Biochemist: A lone lysine sits among the glutamates of this site, on an archaeal fluoroacetyl-CoA-specific thioesterase-like domain-containing protein. We begin with that target and a 90-residue minibinder.

Target: MITVGMSAEKVLSVKEEDTAKAWGSGTLPVLATPKMILLVEETAMEAVATELPEGDTTVGTLVDVKHVSASPVGSEVRCRVEVVEVDRARIRFSVSVTDAFGDVGTGVHERFVVHSEKFMAKAQAKLQ

Starting binder: GKYIAIIIDFGNRRFEVRISKDRIELIAFRFIKNKKDGSELTIRKRNIVKKIELTKDGTLVFYAENGEIESVKISEIEDVKIELAEDENQ

In silico complex, binder last:
Amino acid sequence: MITVGMSAEKVLSVKEEDTAKAWGSGTLPVLATPKMILLVEETAMEAVATELPEGDTTVGTLVDVKHVSASPVGSEVRCRVEVVEVDRARIRFSVSVTDAFGDVGTGVHERFVVHSEKFMAKAQAKLQ
Amino acid sequence: GKYIAIIIDFGNRRFEVRISKDRIELIAFRFIKNKKDGSELTIRKRNIVKKIELTKDGTLVFYAENGEIESVKISEIEDVKIELAEDENQ
Repeated sequence: MITVGMSAEKVLSVKEEDTAKAWGSGTLPVLATPKMILLVEETAMEAVATELPEGDTTVGTLVDVKHVSASPVGSEVRCRVEVVEVDRARIRFSVSVTDAFGDVGTGVHERFVVHSEKFMAKAQAKLQ
Repeated sequence: GKYIAIIIDFGNRRFEVRISKDRIELIAFRFIKNKKDGSELTIRKRNIVKKIELTKDGTLVFYAENGEIESVKISEIEDVKIELAEDENQ
């Protein structure tokens, strides 16, 4: 069961391939904002995955996270999420991303529990 | 305040049981390593425990107010450490 107060954390060692330069979201060799957001989504998705019935997953519905400092190649970035609200299928997480020197990102992320086959069928129906 | 910490390791899991004068807490950890990229995830879940039961088949079961929350077969336990501990602000 997914409960308020559940938390998870995930660590990323920043490599050249994780930089804004490499991703095309900027020109500098620092952690790309979209890669930081991916880390947030991965951490939150994985945090609750073991509590879901087979055939269910979560999809991201809101990302409200500030990227407040740069992390160069070779630094270690830690993402922590905590479930702060559960409302039926909707899950809200608080987000804290840090490195050895302080805050890197902060905010809120929301995910929605869906049945994978039904969700994909509805999405694919748009191509009709 | 003072509490007894029982730390139970089994596979990729850890149960930390904290027993104080007025409550029992279970902090359940799960440690996951992604085989594809080597990334590591730690999941942490805390519950107030109402009852702990050892079943006839050798399963240790933890209950909260609203039912079963965690269990482990004693045959799967790899390590147990018990220590007297204290937190400053409980």

How do they meet?

Structural biologist: The structures and effects on binding that follow are all computed, and however reasonable they look, none is measured. The binder's fourth strand pairs with a target strand, through backbone hydrogen bonds from Thr42 to the target's Glu9 and from Arg44 to its Ser7. Binder Leu41 rests against that lysine, Lys10, and the target's helical Thr43 and Glu46. Binder Ile43 and Arg30 lie against the target's Ala47 and Thr50, respectively. Binder Lys45 hydrogen-bonds to the backbone of target Met1, touches Met6 and forms a salt bridge with Glu51.

Biochemist: Take that design as the parent sequence. What if we change its arginine 30 to leucine, glutamate 40 to tyrosine, threonine 42 to leucine and asparagine 66 to tyrosine?

Structural biologist: The mutant ranks lower. Tyr40 gains hydrogen bonds to the target's Val11 backbone and Arg78, Leu42 leans on its Glu9, and Tyr66 reaches its Met1. However, Leu30 only grazes target Thr50, and Leu41 loses target Thr43. Those losses may outweigh the gains.

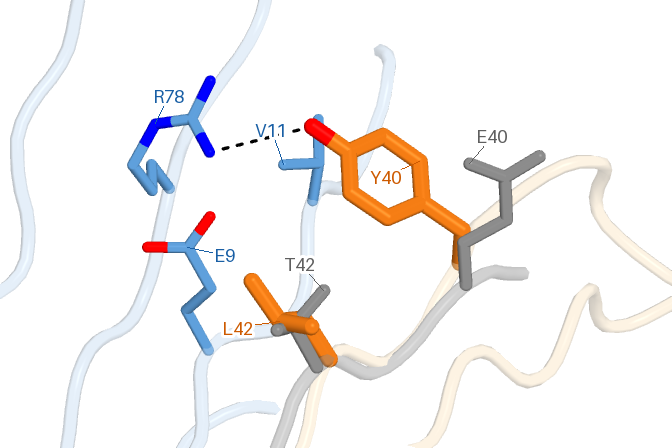
Glutamate 40 to tyrosine and threonine 42 to leucine near target Glu9, Val11 and Arg78, with old side chains gray, new ones orange and target residues blue. Only one of the repeated predictions is pictured each time, with dashes for its possible hydrogen bonds; the text counts only contacts that most of the models share.

Biochemist: How about leucine 41 to threonine, threonine 42 to isoleucine, lysine 45 to valine and lysine 73 to proline?

Structural biologist: It is predicted to bind worse. Thr41 hydrogen-bonds to target Lys10 and Glu46, and Ile42 preserves the strand pairing. But Val45 keeps only the contact with target Met6, giving up lysine's hydrogen bond and salt bridge. Position 73 makes no lasting target contact, though proline could disturb its strand.

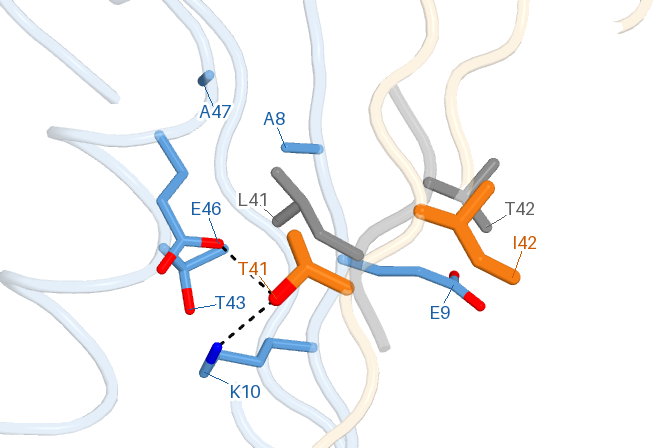
Leucine 41 to threonine and threonine 42 to isoleucine beside target Glu9, Lys10 and Glu46.

Biochemist: And glutamate 40 to aspartate, isoleucine 43 to valine, arginine 44 to glutamine and lysine 45 to tyrosine?

Structural biologist: The modelled interface deteriorates sharply, leaving no reliable placement for the binder. Losing the charge that paired with target Glu51 is one possible cause among several.

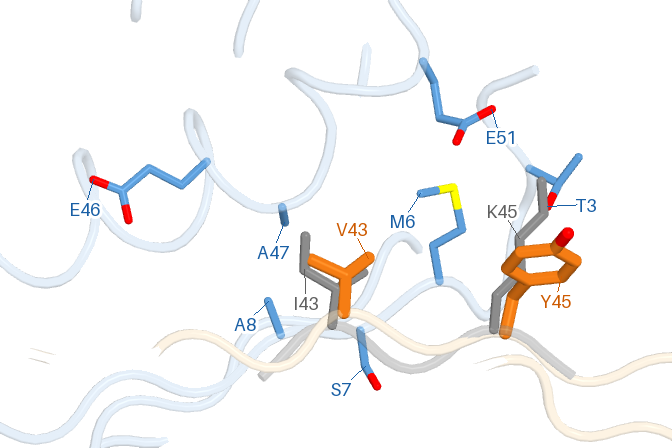
Isoleucine 43 to valine and lysine 45 to tyrosine near target Met6, Ala47 and Glu51.

Biochemist: What about serine 39 to arginine with leucine 41 to histidine?

Structural biologist: This mutant ranks far lower, and its docking is uncertain. Arginine may bring unwelcome positive charge toward target Lys10, which serine only brushes, while histidine's rigid ring may fit poorly in leucine's place.

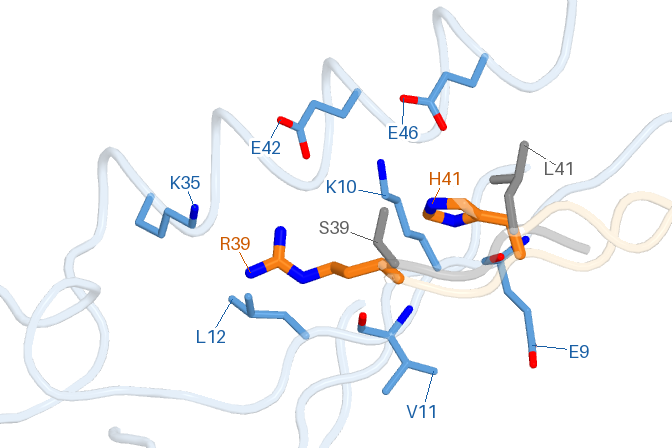
Serine 39 to arginine and leucine 41 to histidine, overlaid on the parent's pose near target Lys10, Glu42 and Glu46.

Biochemist: Suppose we combine glutamate 40 to histidine, leucine 41 to arginine, threonine 42 to glutamine and lysine 45 to asparagine.

Structural biologist: We expect a much weaker binder. There is no trustworthy pose to inspect, but Arg41 could repel target Lys10, and the short, neutral Asn45 cannot form a salt bridge.

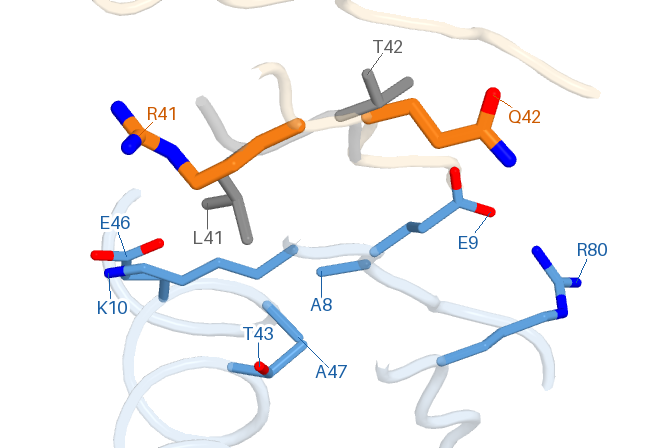
Leucine 41 to arginine and threonine 42 to glutamine beside target Glu9, Lys10 and Glu46.

Biochemist: Then leucine 41 to aspartate with isoleucine 43 to phenylalanine?

Structural biologist: That is predicted to destabilize the complex greatly, with the binder's position unresolved. Aspartate might suit target Lys10, but it would also face Glu46. Phenylalanine may be too bulky for the spot against the target's Ala47.

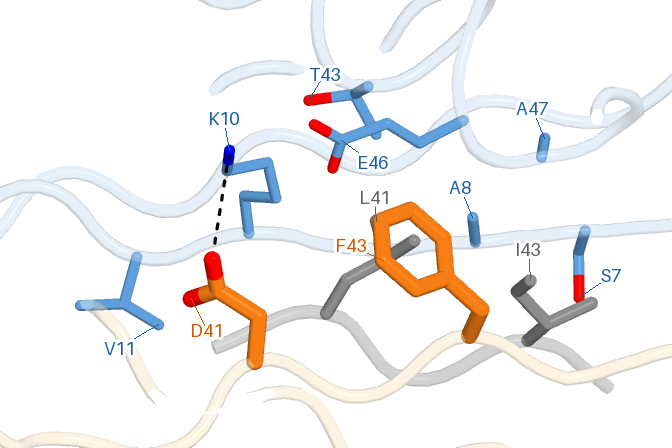
Leucine 41 to aspartate and isoleucine 43 to phenylalanine near target Lys10, Glu46 and Ala47.

Biochemist: What comes of arginine 30 to lysine and lysine 45 to isoleucine?

Structural biologist: It ranks lower, without a dependable pose. Position 30, which lay against target Thr50, keeps its charge. Position 45 loses the amino group that served target Met1 and Glu51, making it the likelier cause.

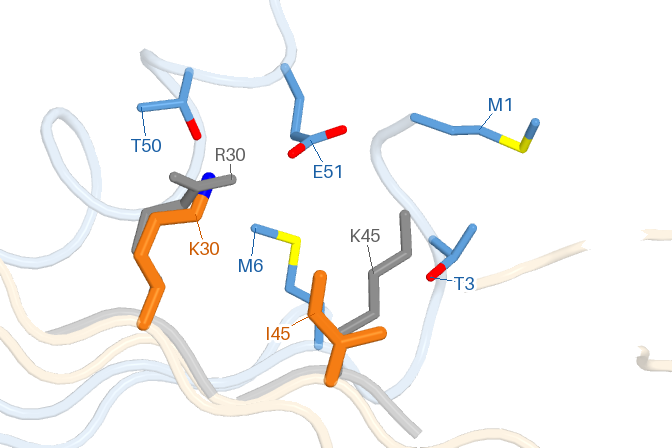
Arginine 30 to lysine and lysine 45 to isoleucine near target Met1, Thr50 and Glu51.

Biochemist: And glutamate 40 to aspartate with arginine 44 to threonine?

Structural biologist: The mutant is predicted to bind worse. Asp40 skims the target strand just as glutamate does, and Thr44 retains the backbone bond to target Ser7. The contacts do not explain this decline.

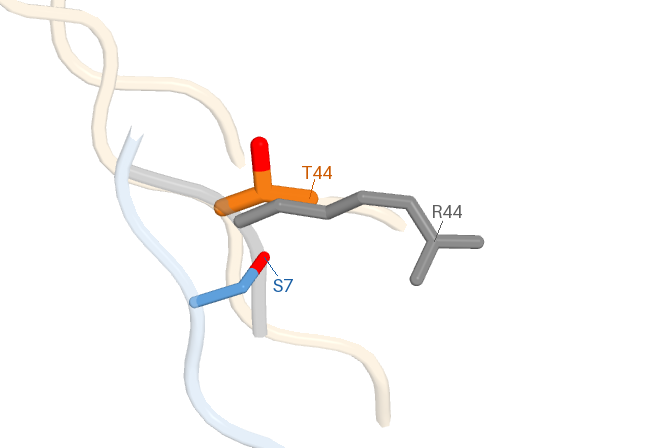
Arginine 44 to threonine opposite target Ser7.

Biochemist: How does serine 39 to glutamate fare with leucine 41 to tyrosine?

Structural biologist: It ranks much lower, and no convincing arrangement emerges. Glutamate could in principle attract target Lys10, but tyrosine's large ring may crowd the space between that lysine and the helix.

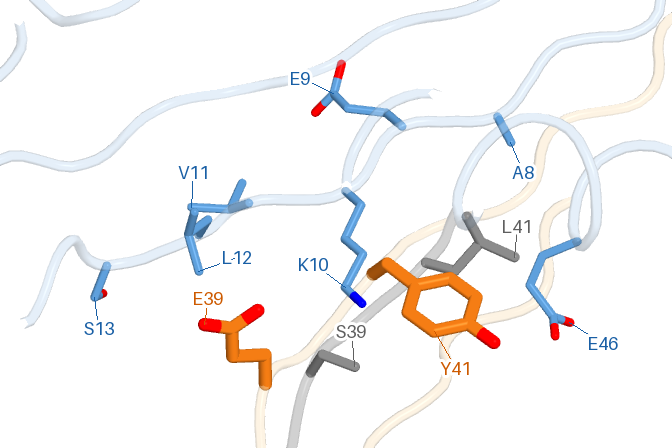
Serine 39 to glutamate and leucine 41 to tyrosine near target Lys10, Leu12 and Glu46.

Biochemist: Consider glutamate 40 to tyrosine, isoleucine 43 to phenylalanine, arginine 44 to asparagine and asparagine 66 to valine.

Structural biologist: The modelled interface deteriorates severely, and the contacts cannot be read with confidence. Both mutants carrying Phe43 fare this way, which suggests crowding at target Ala47, although neither isolates it.

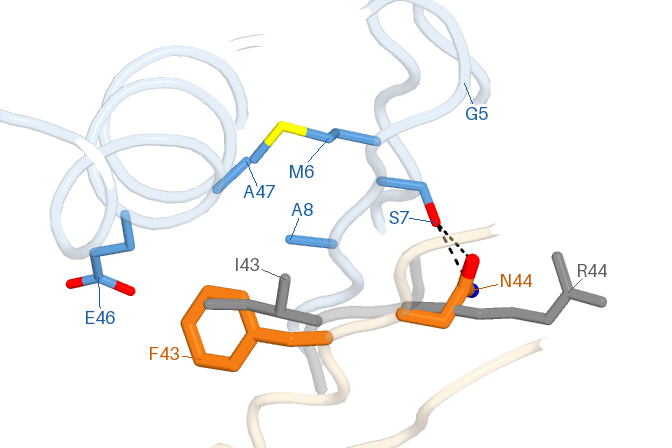
Isoleucine 43 to phenylalanine and arginine 44 to asparagine near target Ser7, Glu46 and Ala47.

Biochemist: What about just leucine 41 to threonine and threonine 42 to isoleucine?

Structural biologist: This mutant is predicted to bind better and becomes the parent sequence. Where leucine only packs, threonine's hydroxyl, able to donate and accept, hydrogen-bonds to both target Lys10 and Glu46. Ile42 keeps its backbone bond to target Glu9 and now lies against that residue. Binder Ser39 also bonds to Lys10, and Ile43 reaches Glu46. The two edits share the credit. The earlier mutant containing this pair evidently suffers from Val45, Pro73 or both.

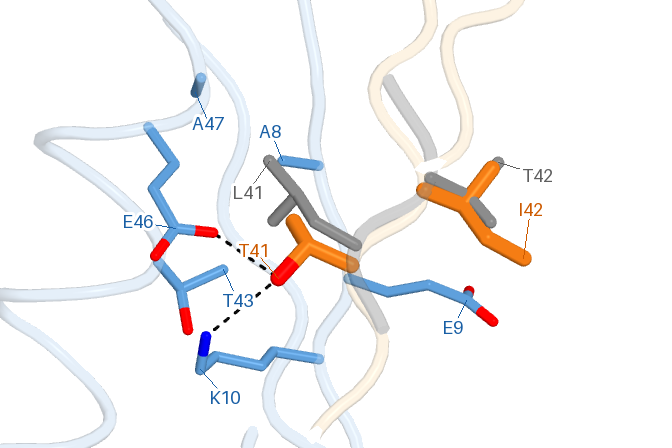
Leucine 41 to threonine and threonine 42 to isoleucine alongside target Glu9, Lys10 and Glu46.

Biochemist: From there, asparagine 34 to arginine and isoleucine 43 to valine?

Structural biologist: It ranks higher, so both edits stay. Asn34 has no stable target contact, whereas arginine reaches from the third strand to a salt bridge with target Glu42, despite approaching the positive Lys10. The smaller Val43 releases target Glu46 but holds Ala47. Binder Glu68 now touches target Met1, close to the like-charged Glu51. The salt bridge plausibly drives the gain, though it is never tried alone.

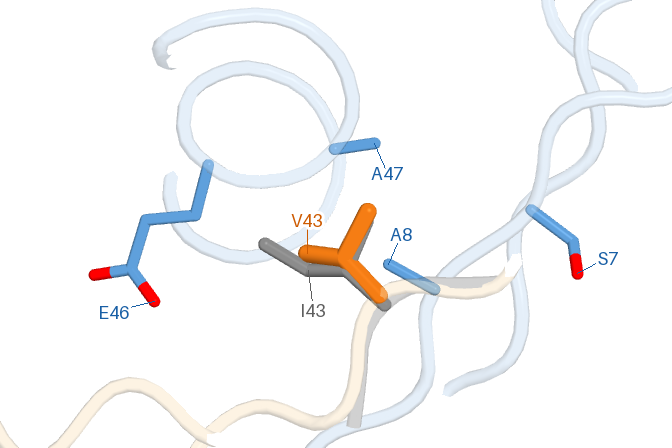
Isoleucine 43 to valine beside target Glu46 and Ala47.

Biochemist: What happens with arginine 46 to proline, glutamate 70 to lysine, isoleucine 74 to leucine and alanine 85 to glycine?

Structural biologist: The modelled interface improves, and the parent sequence takes on all four. None of the old residues steadily engages the target. Now Pro46 settles against target Gly5, and Lys70, on the sixth strand, reverses a charge to pair with target Glu51. Leu74 and Gly85 make no lasting contact, so the first two edits are the likelier contributors.

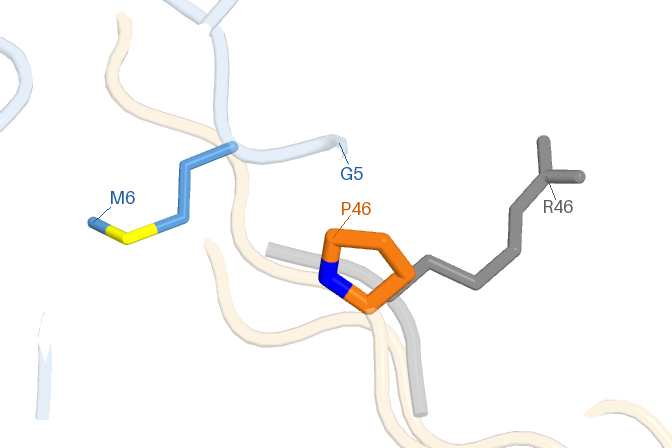
Arginine 46 to proline near target Gly5 and Met6.

Biochemist: And isoleucine 32 to valine with lysine 45 to leucine?

Structural biologist: That is expected to be a far weaker binder. Leu45 still touches target Met6 and Glu51, but the salt bridge and the hydrogen bond to Met1 vanish. Binder Asn66 and Glu68 also lose Met1, and Val32 gives up a faint contact with target Glu46. Hydrocarbon packing apparently cannot replace lysine's charged tip.

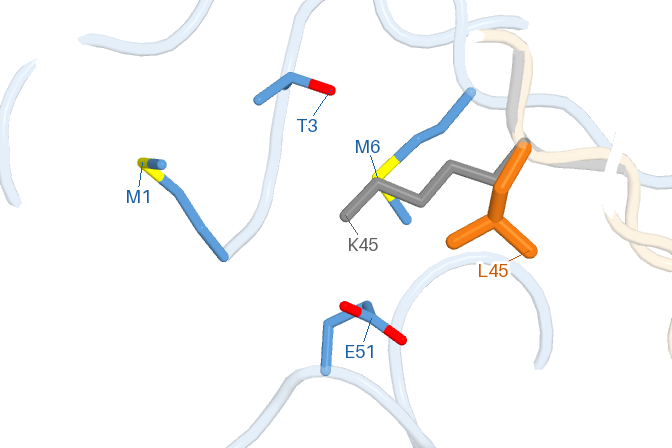
Lysine 45 to leucine among target Met1, Met6 and Glu51.

Biochemist: How about serine 39 to arginine, isoleucine 42 to valine, asparagine 66 to aspartate and glutamate 68 to aspartate?

Structural biologist: The mutant ranks lower. Arg39 gains target Leu12 and a salt bridge to Glu42, but forfeits serine's hydrogen bond to Lys10 and approaches the target's positive Lys35. Val42 maintains the strand pairing. Asp66 slips to a marginal contact with target Met1, while Asp68 keeps glutamate's contacts. The changes at 39 or 66 could account for it.

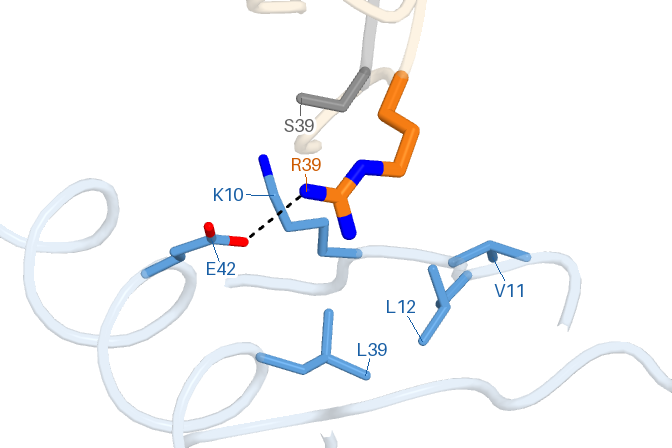
Serine 39 to arginine near target Lys10, Leu12 and Glu42.

Biochemist: What of valine 43 to alanine with glutamate 68 to aspartate?

Structural biologist: These edits are predicted to destabilize the complex. Alanine hardly reaches target Ala47, probably leaving a gap that valine fills. Asp68 loses target Met1 yet remains near the negative Glu51, and binder Asn66 loses Met1 too.

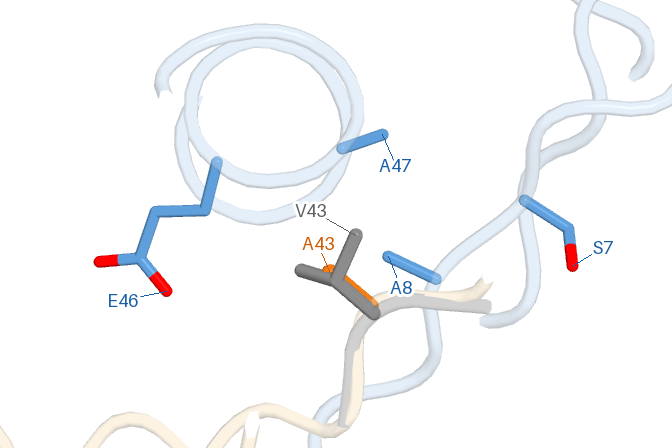
Valine 43 to alanine facing target Ala8, Glu46 and Ala47.

Biochemist: And valine 43 to leucine with glutamate 68 to tryptophan?

Structural biologist: It is predicted to bind far worse, with no credible pose. Isoleucine fits at 43, so leucine's different branching may matter more than its size. Alternatively, tryptophan may crowd target Met1.

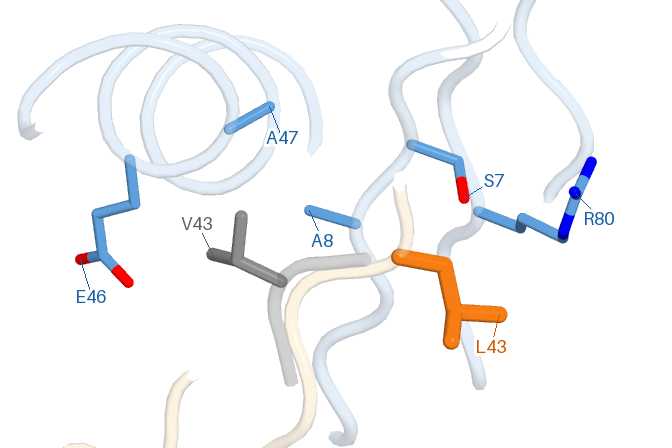
Valine 43 to leucine, overlaid on the parent's pose near target Ala8, Glu46 and Ala47.

Biochemist: Which design comes out best overall?

Structural biologist: The one carrying Arg34, Thr41, Ile42, Val43, Pro46, Lys70, Leu74 and Gly85. It ranks far above the start, with a confidently predicted interface.

Final binder: GKYIAIIIDFGNRRFEVRISKDRIELIAFRFIKRKKDGSETIVRKPNIVKKIELTKDGTLVFYAENGEIKSVKLSEIEDVKIELGEDENQ

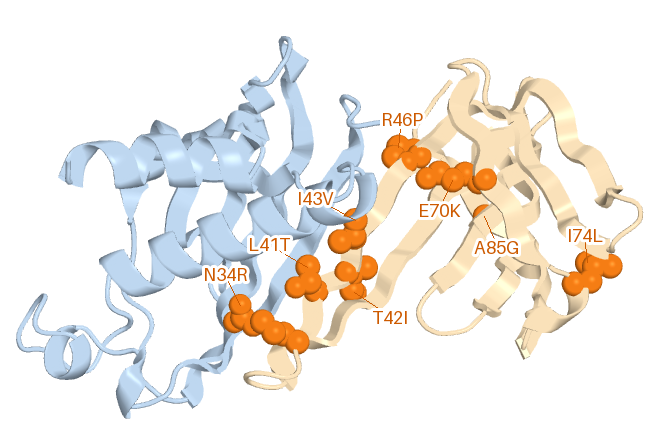
The final complex, with the target pale blue, the binder pale orange and side chains that differ from the start as orange spheres.

Biochemist: So what does this target want from a binder?

Structural biologist: The predictions favor a strand paired to the target's Glu9 and Ser7 through binder positions 42 and 44. They favor small hydroxyl side chains at 39 and 41 for target Lys10, with Thr41 also bonding to Glu46, and a compact, beta-branched residue at 43 against target Ala47. Positive charges suit the helix: Arg34 for target Glu42, and Lys45 and Lys70 for Glu51, with Lys45 also holding Met1. Around the edges, binder Arg30 covers target Thr50, Pro46 covers Gly5, and Asn66 and Glu68 cover Met1.

They argue against replacing Lys45, putting rings or charges at 41, using alanine, leucine or phenylalanine at 43, and placing arginine at 39. Because every mutant combines edits, these preferences remain inferences.